# Side-chain replacements in a minibinder against a putative 3-methyladenine DNA glycosylase

The target is a putative bacterial 3-methyladenine DNA glycosylase.

Target sequence: MTLDPSASAASGTSRARRSPLAGLTAIPAAFYDRPADVVAREMLGALVVSDIGDVRCVAEIVETEAYVGPEDDASHAAARFGRTARNDPMFGPAGTAYVYRIYGVHWCLNTVTGAEGFGAAVLIRAAVPLAGIEWMRERRPDRPDRDLLRGPGNLARALAVDGTHNRLPMDRPPLWIAAGRGVPDAEVQTGPRIGITRAADWPLRFWVRGDPHVSRTPGGGSRRGG

Starting binder sequence: MFSKEELERARKVFAELLRAYKEGKPVEEAKKNFSEDDLKLLGKFLEEAGIGDNSNLEEVLAQFIDVDDPEEVFDQIAKSYNK

Here is the predicted structure of the unmutated complex.
């Protein structure tokens, strides 16, 4: 929590006009200098904040995936690939963004974790829209609010994340993570990551149990026919 | 290089496979609705675009399970493919 800079003693009405999410506190970079699976689990309930486009959007993270380093064959930084121009941001300082465009279609937002040079990250897969929802609707028209940030491509589009945000530190605007609520262990589900065929059974996806904003899973038990 | 007709065929196959996948149909079952020639064409397109082939089709489709418009997915892949 940052101090509320609008808490002026001169006017009580200035407090009434501010967002209930005013005074957000950035999660410090040291939080991310830990194993990707620990970070992914603990990012549940944190707030992704986008100040992109001179508007603020805030969403509560409810689904993450960990890509845990060179032994993780599903990772862009798996040892078989070596270090490439595309995956280079994964080897950067903990707490920086790794933003990539999958097959020219949509962007995916990751946070780099672990020691610089290790090559691990957390993918933010889904979130609950909390503030700036009108801007998210404008970017993703004609759908229910539940679906605005439901899936990594949808999340990036709703928050206006693109390749220009790659490598940015995520402890300050325009794209950052703020402290949010704690999610108790009893509310956390763990399971396989979505959309991979290597290390497919590793339990490196974390989500808030029962939350309707969590992304869909193909053929994975809870999936409903269309 | 793919002809206009080949791109239209690959587009249809891709979009229908992705749509079926989004509805929870296993990829190997959905593939049975298409000719071997159509599946080979799609595989060749994905390989030349540098994103896959028939052997990892499910991984490719899963990246787009939450995207609204399957045809647009293909069109963006085709647009980003460098000739």
């Amino acid at each position: 929590m940052t101090l509320d800079p609008s808490a002026s003693a001169a006017s009580g009405t200035s407090r009434a006009r501010r967002s209930p999410l005013a005074g957000l506190t950035a999660i410090p970079a040291a939080f991310y200098d830990r194993p990707a699976d620990v970070v992914a689990r603990e990012m549940l309930g944190a707030l992704v904040v986008s100040d992109i486009g001179d508007v603020r959007c805030v969403a509560e993270i409810v689904e993450t995936e960990a890509y845990v380093g060179p032994e993780d064959d599903a990772s862009h930084a798996a040892a078989r690939f070596g270090r490439t121009a595309r995956n280079d941001p994964m080897f950067g300082p903990a707490g920086t963004a790794y933003v990539y465009r999958i097959y020219g279609v949509h962007w995916c937002l990751n946070t780099v974790t672990g020691a610089e040079g290790f090559g691990a990250a957390v993918l933010i897969r889904a979130a609950v829209p909390l503030a700036g929802i009108e801007w998210m609707r404008e970017r993703r028209p004609d759908r229910p609010d539940r679906d605005l940030l439901r899936g990594p491509g949808n999340l990036a589009r709703a928050l206006a994340v693109d390749g220009t945000h790659n490598r940015l530190p995520m402890d300050r605007p325009p794209l950052w993570i703020a402290a949010g609520r704690g999610v108790p262990d009893a509310e956390v589900q763990t399971g396989p990551r979505i959309g991979i065929t290597r290390a497919a059974d590793w339990p490196l996806r974390f989500w808030v149990r029962g939350d309707p904003h969590v992304s869909r899973t193909p053929g994975g038990g809870s999936r409903r026919g269309g | 290089m793919f002809s206009k007709e080949e791109l239209e065929r690959a587009r249809k196959v891709f979009a229908e496979l992705l749509r079926a996948y989004k509805e929870g149909k296993p990829v190997e079952e959905a593939k049975k609705n298409f000719s071997e020639d159509d599946l080979k064409l799609l595989g060749k397109f994905l390989e030349e675009a540098g994103i896959g082939d028939n052997s990892n089709l499910e991984e490719v489709l899963a990246q787009f399970i939450d995207v609204d418009d399957p045809e647009e997915v293909f069109d963006q892949i085709a647009k980003s493919y460098n000739k």

All structures and outcomes described here are computed predictions, plausible but untested by measurement.

## 1. K22E, A62Q and I65E

The starting binder is the first reference, the best design so far. Its Ala62, in helix 4, lies against target Gly195, and loop residue Ile65 against target Pro218, while Lys22 has no steady partner. The mutant is predicted to destabilize the complex and is discarded. It cannot be placed reliably on the target, perhaps because a charged side chain suits the nonpolar proline ring poorly.

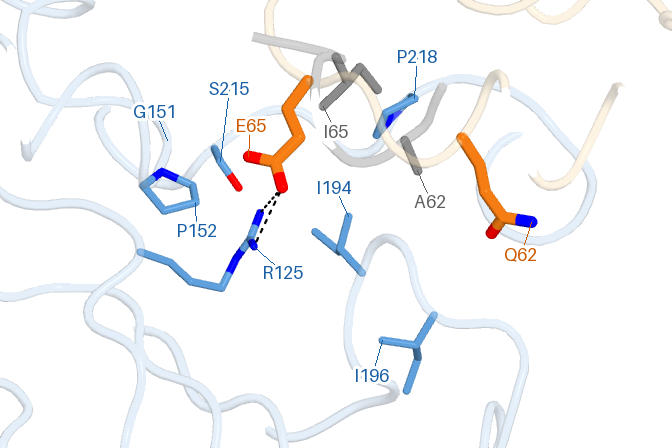
I65E and A62Q near target Ile194 and Pro218, with old side chains gray, new ones orange and target residues blue. Each close-up shows one of several predicted models, with close polar atoms joined by dashes; a bond that most other predictions lack is treated as absent in the text.

## 2. A62M, I65M and D66L

Binder Ala62 and Ile65 change along with Asp66, which rests on target Gly151 and hydrogen-bonds through its backbone to target Asn154. Predicted affinity is lower, so the reference stands. No dependable binding geometry emerges, suggesting that nonpolar bulk alone does not satisfy this surface.

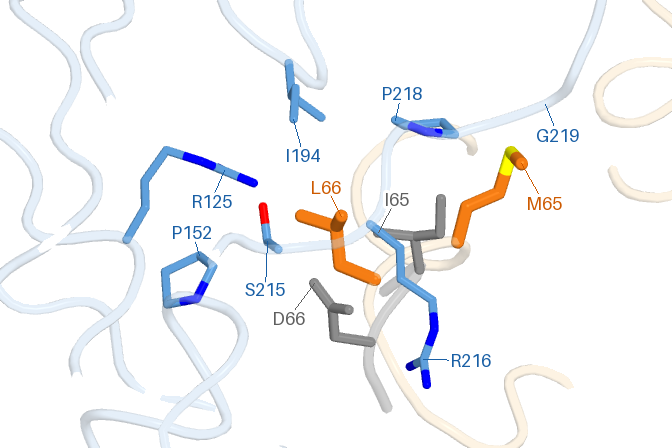
D66L and I65M near target Arg125, Arg216 and Pro218.

## 3. E23K, I65L and D66E

A charge reversal at binder Glu23, which has no lasting target contact, accompanies conservative replacements of Ile65 and Asp66, the partners of target Pro218 and Gly151. The combination is predicted to be damaging and is dropped. Its position on the target is uncertain. The loop may need particular side-chain shapes, although the charge reversal could also contribute.

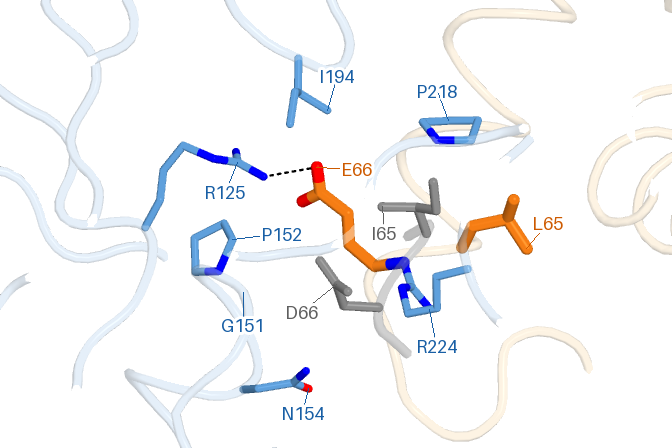
D66E and I65L near target Gly151, Asn154 and Pro218.

## 4. F64L

Binder Phe64, at the end of helix 4, contacts target Tyr103, Val105 and His106. Leucine is predicted to strengthen binding greatly, and this mutant becomes the reference. Leu64 keeps Tyr103 and Val105 but gives up His106, while binder Val60 now meets target Tyr103 and binder Gln63 settles against target Gly195. The smaller side chain may let the helix seat better.

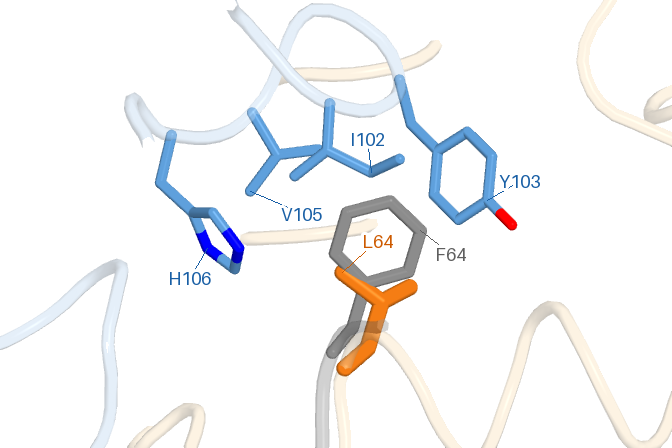
F64L beside target Tyr103, Val105 and His106.

## 5. G24S, Q63S and D66H

Binder Gly24 grazes target Gly219. Binder Gln63 contacts target Ile102 and Tyr103 and hydrogen-bonds to the Gly195 backbone, while binder Asp66 now forms a salt bridge with target Arg125. The result is a large predicted loss, and the reference is kept. With no reliable model of the complex, disruption of these polar interactions is only a plausible cause.

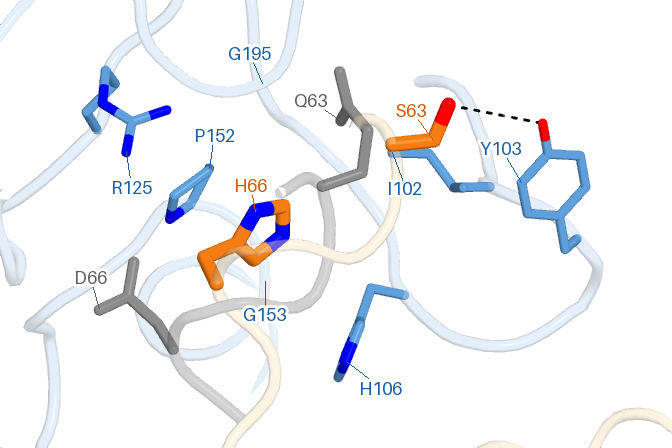
D66H and Q63S near target Ile102, Arg125 and Gly195.

## 6. E59A

Glu59, in binder helix 4, leans on target Thr197. Alanine is predicted to stabilize the complex and is carried forward. It sits against target Gly195, while binder Ala62 reaches target Pro218 and binder Asp66 gains packing with target Arg150 and Arg216. Removing a long, charged side chain probably permits a closer approach.

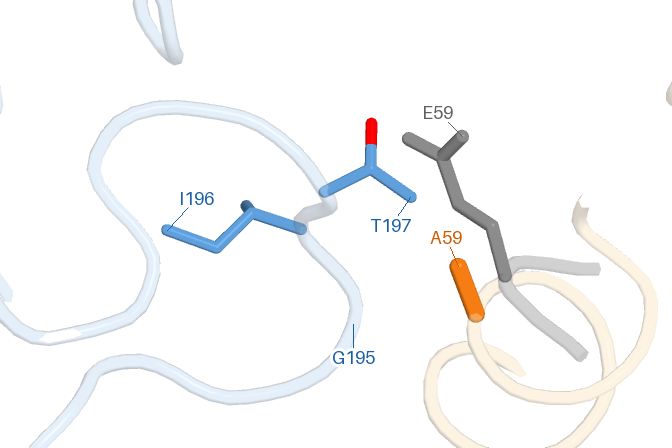
E59A beside target Gly195, Ile196 and Thr197.

## 7. A62S

The methyl group of binder Ala62 now meets target Pro218. Serine is predicted to weaken binding, so alanine stays. Ser62 only brushes target Ile194, Gly195 and Pro218. Its hydroxyl likely pays a price for leaving water without finding a hydrogen-bond partner.

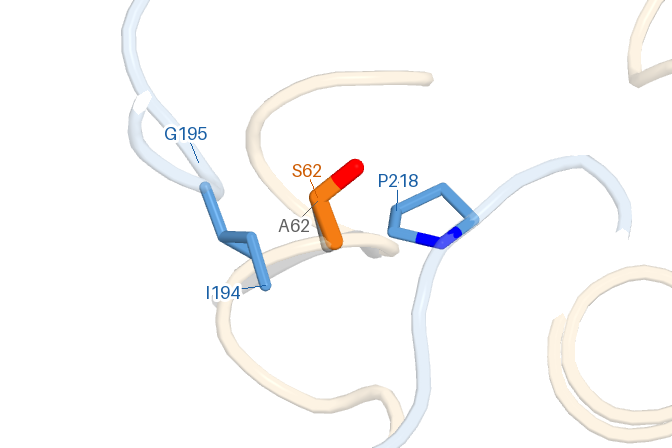
A62S among target Ile194, Gly195 and Pro218.

## 8. K22A, V67F and D68N

Binder Lys22 lies near the similarly charged target Arg216, binder Val67 skims target His106, and binder Asp68 forms salt bridges with target Arg140 and Arg143. Predicted affinity falls, and none of the replacements is kept. Ala22 removes the charge conflict and Phe67 contacts target Val105 and His106, but neutral Asn68 forfeits the salt bridges. That cost, with lost packing at binder Val60 and Asp66, may outweigh any benefit.

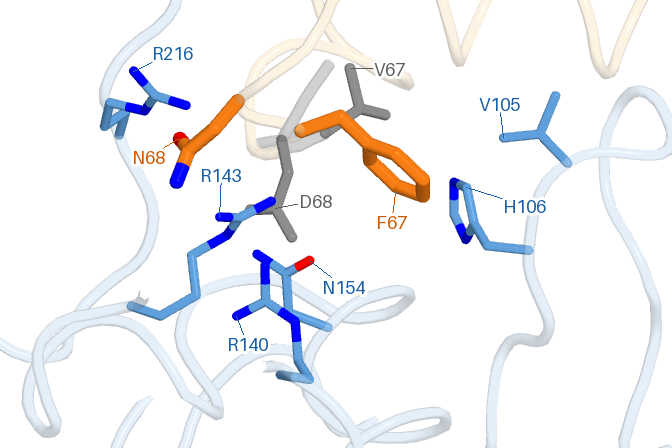
D68N and V67F near target His106, Arg140 and Arg143.

## 9. E29S

Glu29, in binder helix 2, makes no persistent contact with the target. Serine is predicted to be tolerated, with essentially no change, and the reference retains glutamate. Ser29 also lacks a partner, as expected for a position outside the interface.

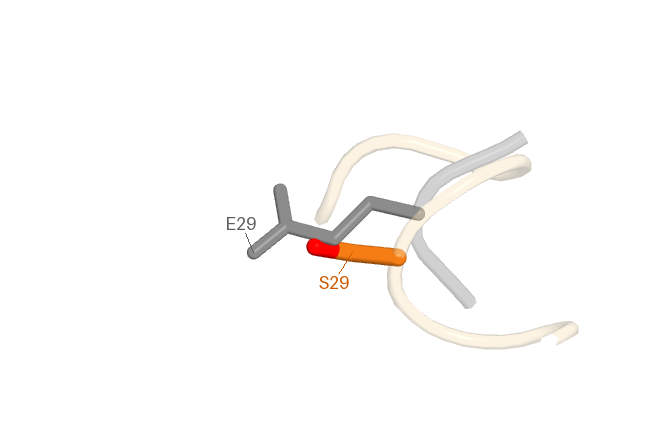
E29S, with no target residue close enough to be drawn.

## 10. I65K, D68P and I77V

Binder Ile65 rests on target Arg216, binder Asp68 pairs with target Arg140 and Arg143, and Ile77 in binder helix 5 touches target Val105. This mutant is predicted to be severely damaging and is rejected. Its binding geometry is unresolved, but adding a positive charge and removing a negative one would be expected to suit these arginines badly. Proline may also distort the loop.

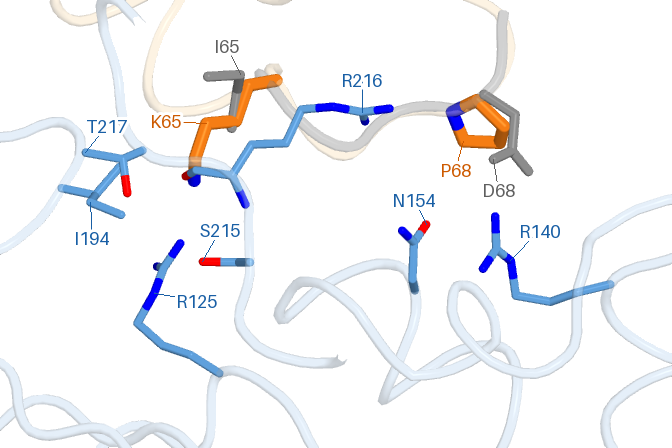
D68P and I65K, overlaid on the reference's pose, near target Arg140 and Arg216.

## 11. I51E, A59D and D66N

Binder Ile51 contacts target Tyr103, binder Ala59 contacts target Gly195, and binder Asp66 has a salt bridge to target Arg216. A large predicted loss leaves the reference in place. Glu51 turns to pair with target Arg86, and Asp59 hydrogen-bonds to target Thr197. Asn66 keeps its hydrogen bonds but not the salt bridge. Although helix 5 gains contacts, binder Ala62 leaves target Pro218 and binder Gln63 leaves target Ile102 and Tyr103. The new interactions apparently cannot repay those surrendered.

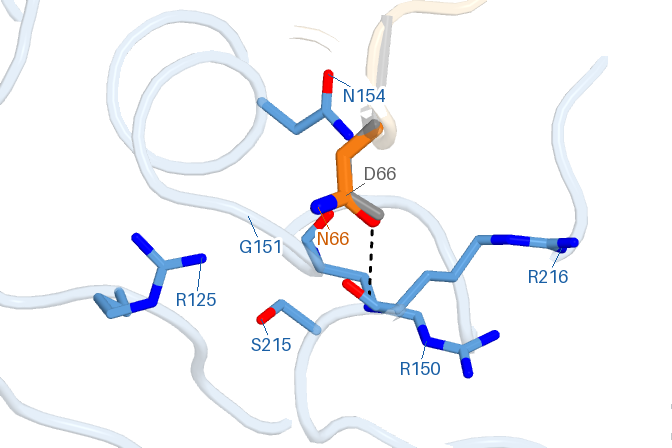
D66N among target Arg150, Asn154 and Arg216.

## 12. V60Y, I65Q and I77W

Binder Val60, Ile65 and Ile77 lie against target Tyr103, Arg216 and Val105, respectively. Predicted affinity is much lower, and the mutant is set aside. Tyr60 still meets Tyr103, and Trp77 hydrogen-bonds to that residue's backbone, but Gln65 makes only glancing contacts. Binder Ala62 loses target Pro218, and binder Asp66 trades target Arg150 for Gly153. Larger aromatics, a polar residue at 65, or both may shift the binder unfavorably.

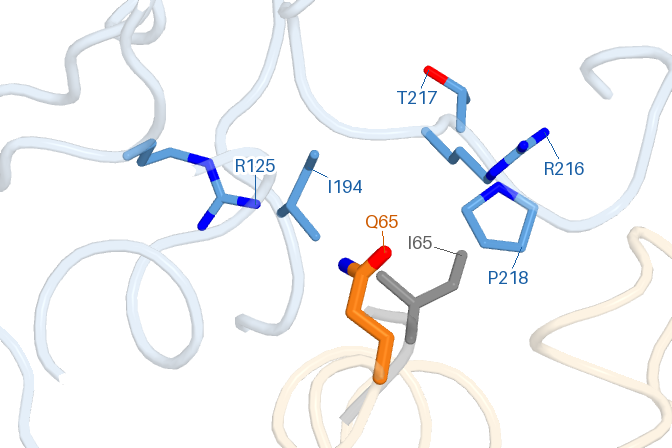
I65Q near target Ile194, Arg216 and Pro218.

## 13. K22Q, Q76K and S80N

Lys22 in binder helix 1 still faces the positive charge of target Arg216. In helix 5, Gln76 just reaches target Val105, and Ser80 has no regular partner. Together the replacements are predicted to be advantageous, giving a new reference. Gln22 and Lys76 touch the target lightly, Asn80 hydrogen-bonds to the backbone of target Gly104, and the backbone of binder Ile65 bonds to Arg216. Relieved repulsion and the added hydrogen bonds may both help, but their shares cannot be separated.

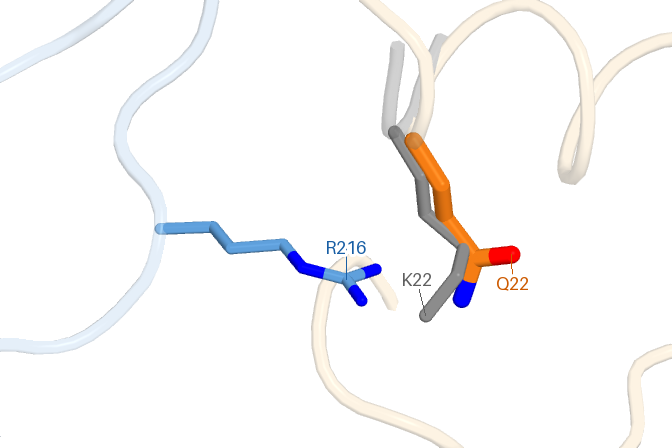
K22Q beside target Arg216.

## 14. A59V, D68E and K76Q

Binder Ala59 sits on target Gly195, binder Asp68 bridges target Arg140 and Arg143, and binder Lys76 grazes target Gly104 and Val105. The mutant is predicted to destabilize the complex and is not retained. Glu68 preserves the salt bridges but approaches the negative charge of target Asp147. Val59 adds contact with target Thr197, and Gln76 remains marginal. Repulsion at 68, bulk at 59 or the lost charge at 76 could be responsible.

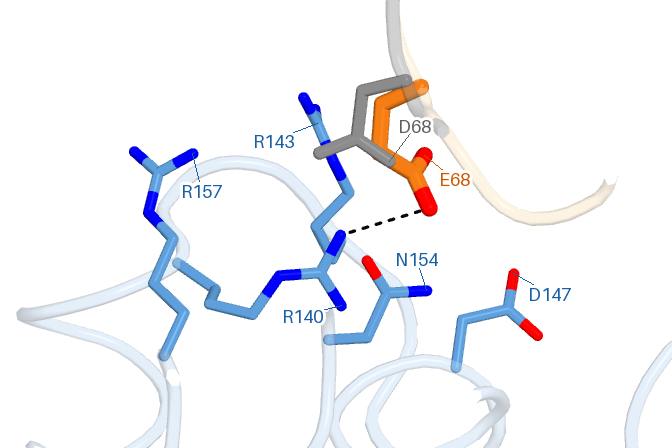
D68E near target Arg140, Arg143 and Asp147.

## 15. L64F, V67A and I77M

Binder Leu64 now contacts target Tyr103, binder Val67 brushes target His106, and binder Ile77 rests on target Val105. The outcome is a predicted gain, and all three replacements enter the reference. Phe64 again spans Tyr103, Val105 and His106, while Ala67 and Met77 make little or no contact. Binder Gln22 and Ile51 gain backbone hydrogen bonds to target Arg216 and Tyr103, respectively. Binder Val60 and Gln63 leave Tyr103, however, and Asn80 loses its hydrogen bond. Since leucine is strongly favored in mutant 4, the changes at 67 and 77 may help accommodate the ring, but no mutant isolates this.

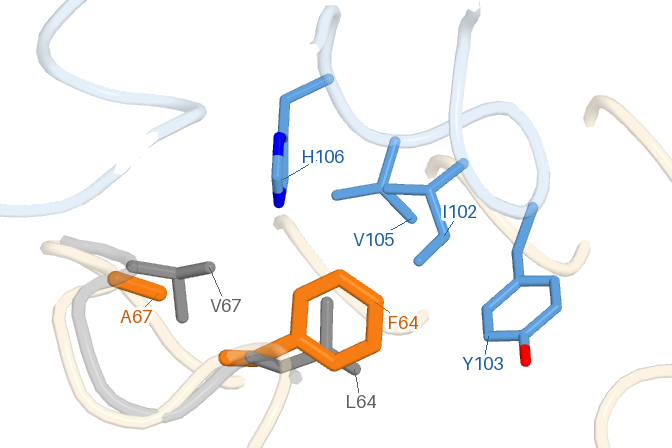
L64F and V67A beside target Tyr103, Val105 and His106.

## 16. Y21M

Tyr21, in binder helix 1, lies against target Pro218. Predicted affinity is about the same with methionine, and the reference keeps tyrosine. Met21 maintains the proline contact, and binder Ala59 additionally reaches target Ile196. Nonpolar surface seems sufficient here, without an aromatic ring.

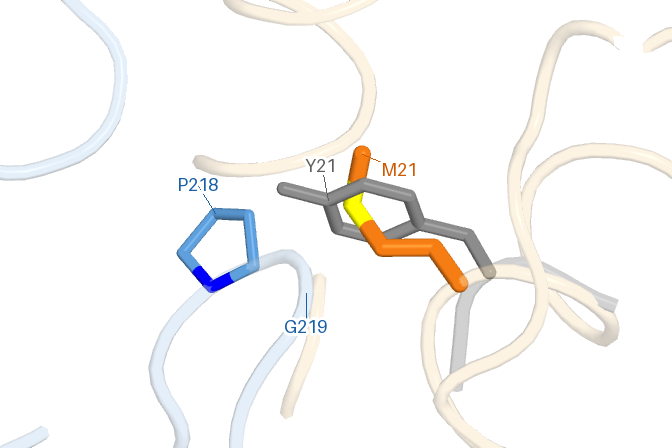
Y21M beside target Pro218 and Gly219.

## The resulting design

Mutant 15 is the best overall, with a confidently modelled interface and much higher predicted affinity than the starting binder. It carries K22Q, E59A, V67A, Q76K, I77M and S80N, with position 64 back to phenylalanine.

Final binder sequence: MFSKEELERARKVFAELLRAYQEGKPVEEAKKNFSEDDLKLLGKFLEEAGIGDNSNLEAVLAQFIDADDPEEVFDKMAKNYNK

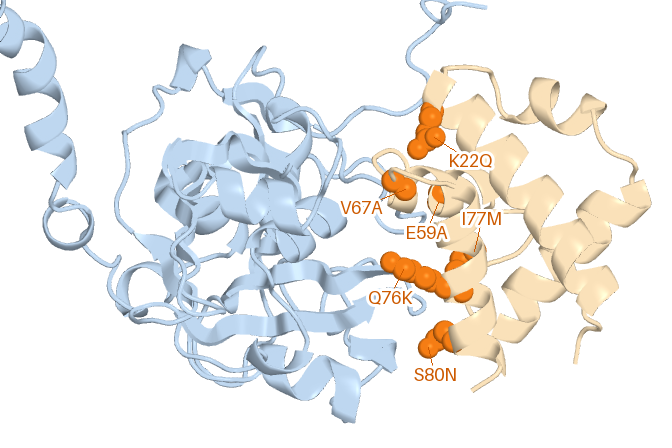
The final complex, with the target pale blue, the binder pale orange and side chains that differ from the start as orange spheres.

## What the predictions favor

Binder helix 4 and the following loop carry most of the interface. Facing target Gly195 and Pro218, the predictions favor small nonpolar residues: in single replacements, alanine outperforms glutamate at 59 and serine at 62. Binder Gln63 supplies a hydrogen bond to the Gly195 backbone. Position 64 suits a hydrophobic side chain against target Tyr103 and Val105, with the choice of leucine or phenylalanine possibly depending on its neighbors.

In the binder loop, the predictions favor Ile65 along target Arg216 to Pro218, and short acidic side chains at 66 and 68 among the target's arginines. Every mutant altering these positions gives a predicted loss, though each contains several replacements. At the edges, nonpolar residues at binder 21 and 51 cover target Pro218 and Tyr103, and neutral Gln22 fits beside target Arg216.

The changes to avoid appear to be positive charge near the arginines, loss or lengthening of the loop aspartates, polar side chains at 62 or 65, and new peripheral contacts made at the expense of central packing.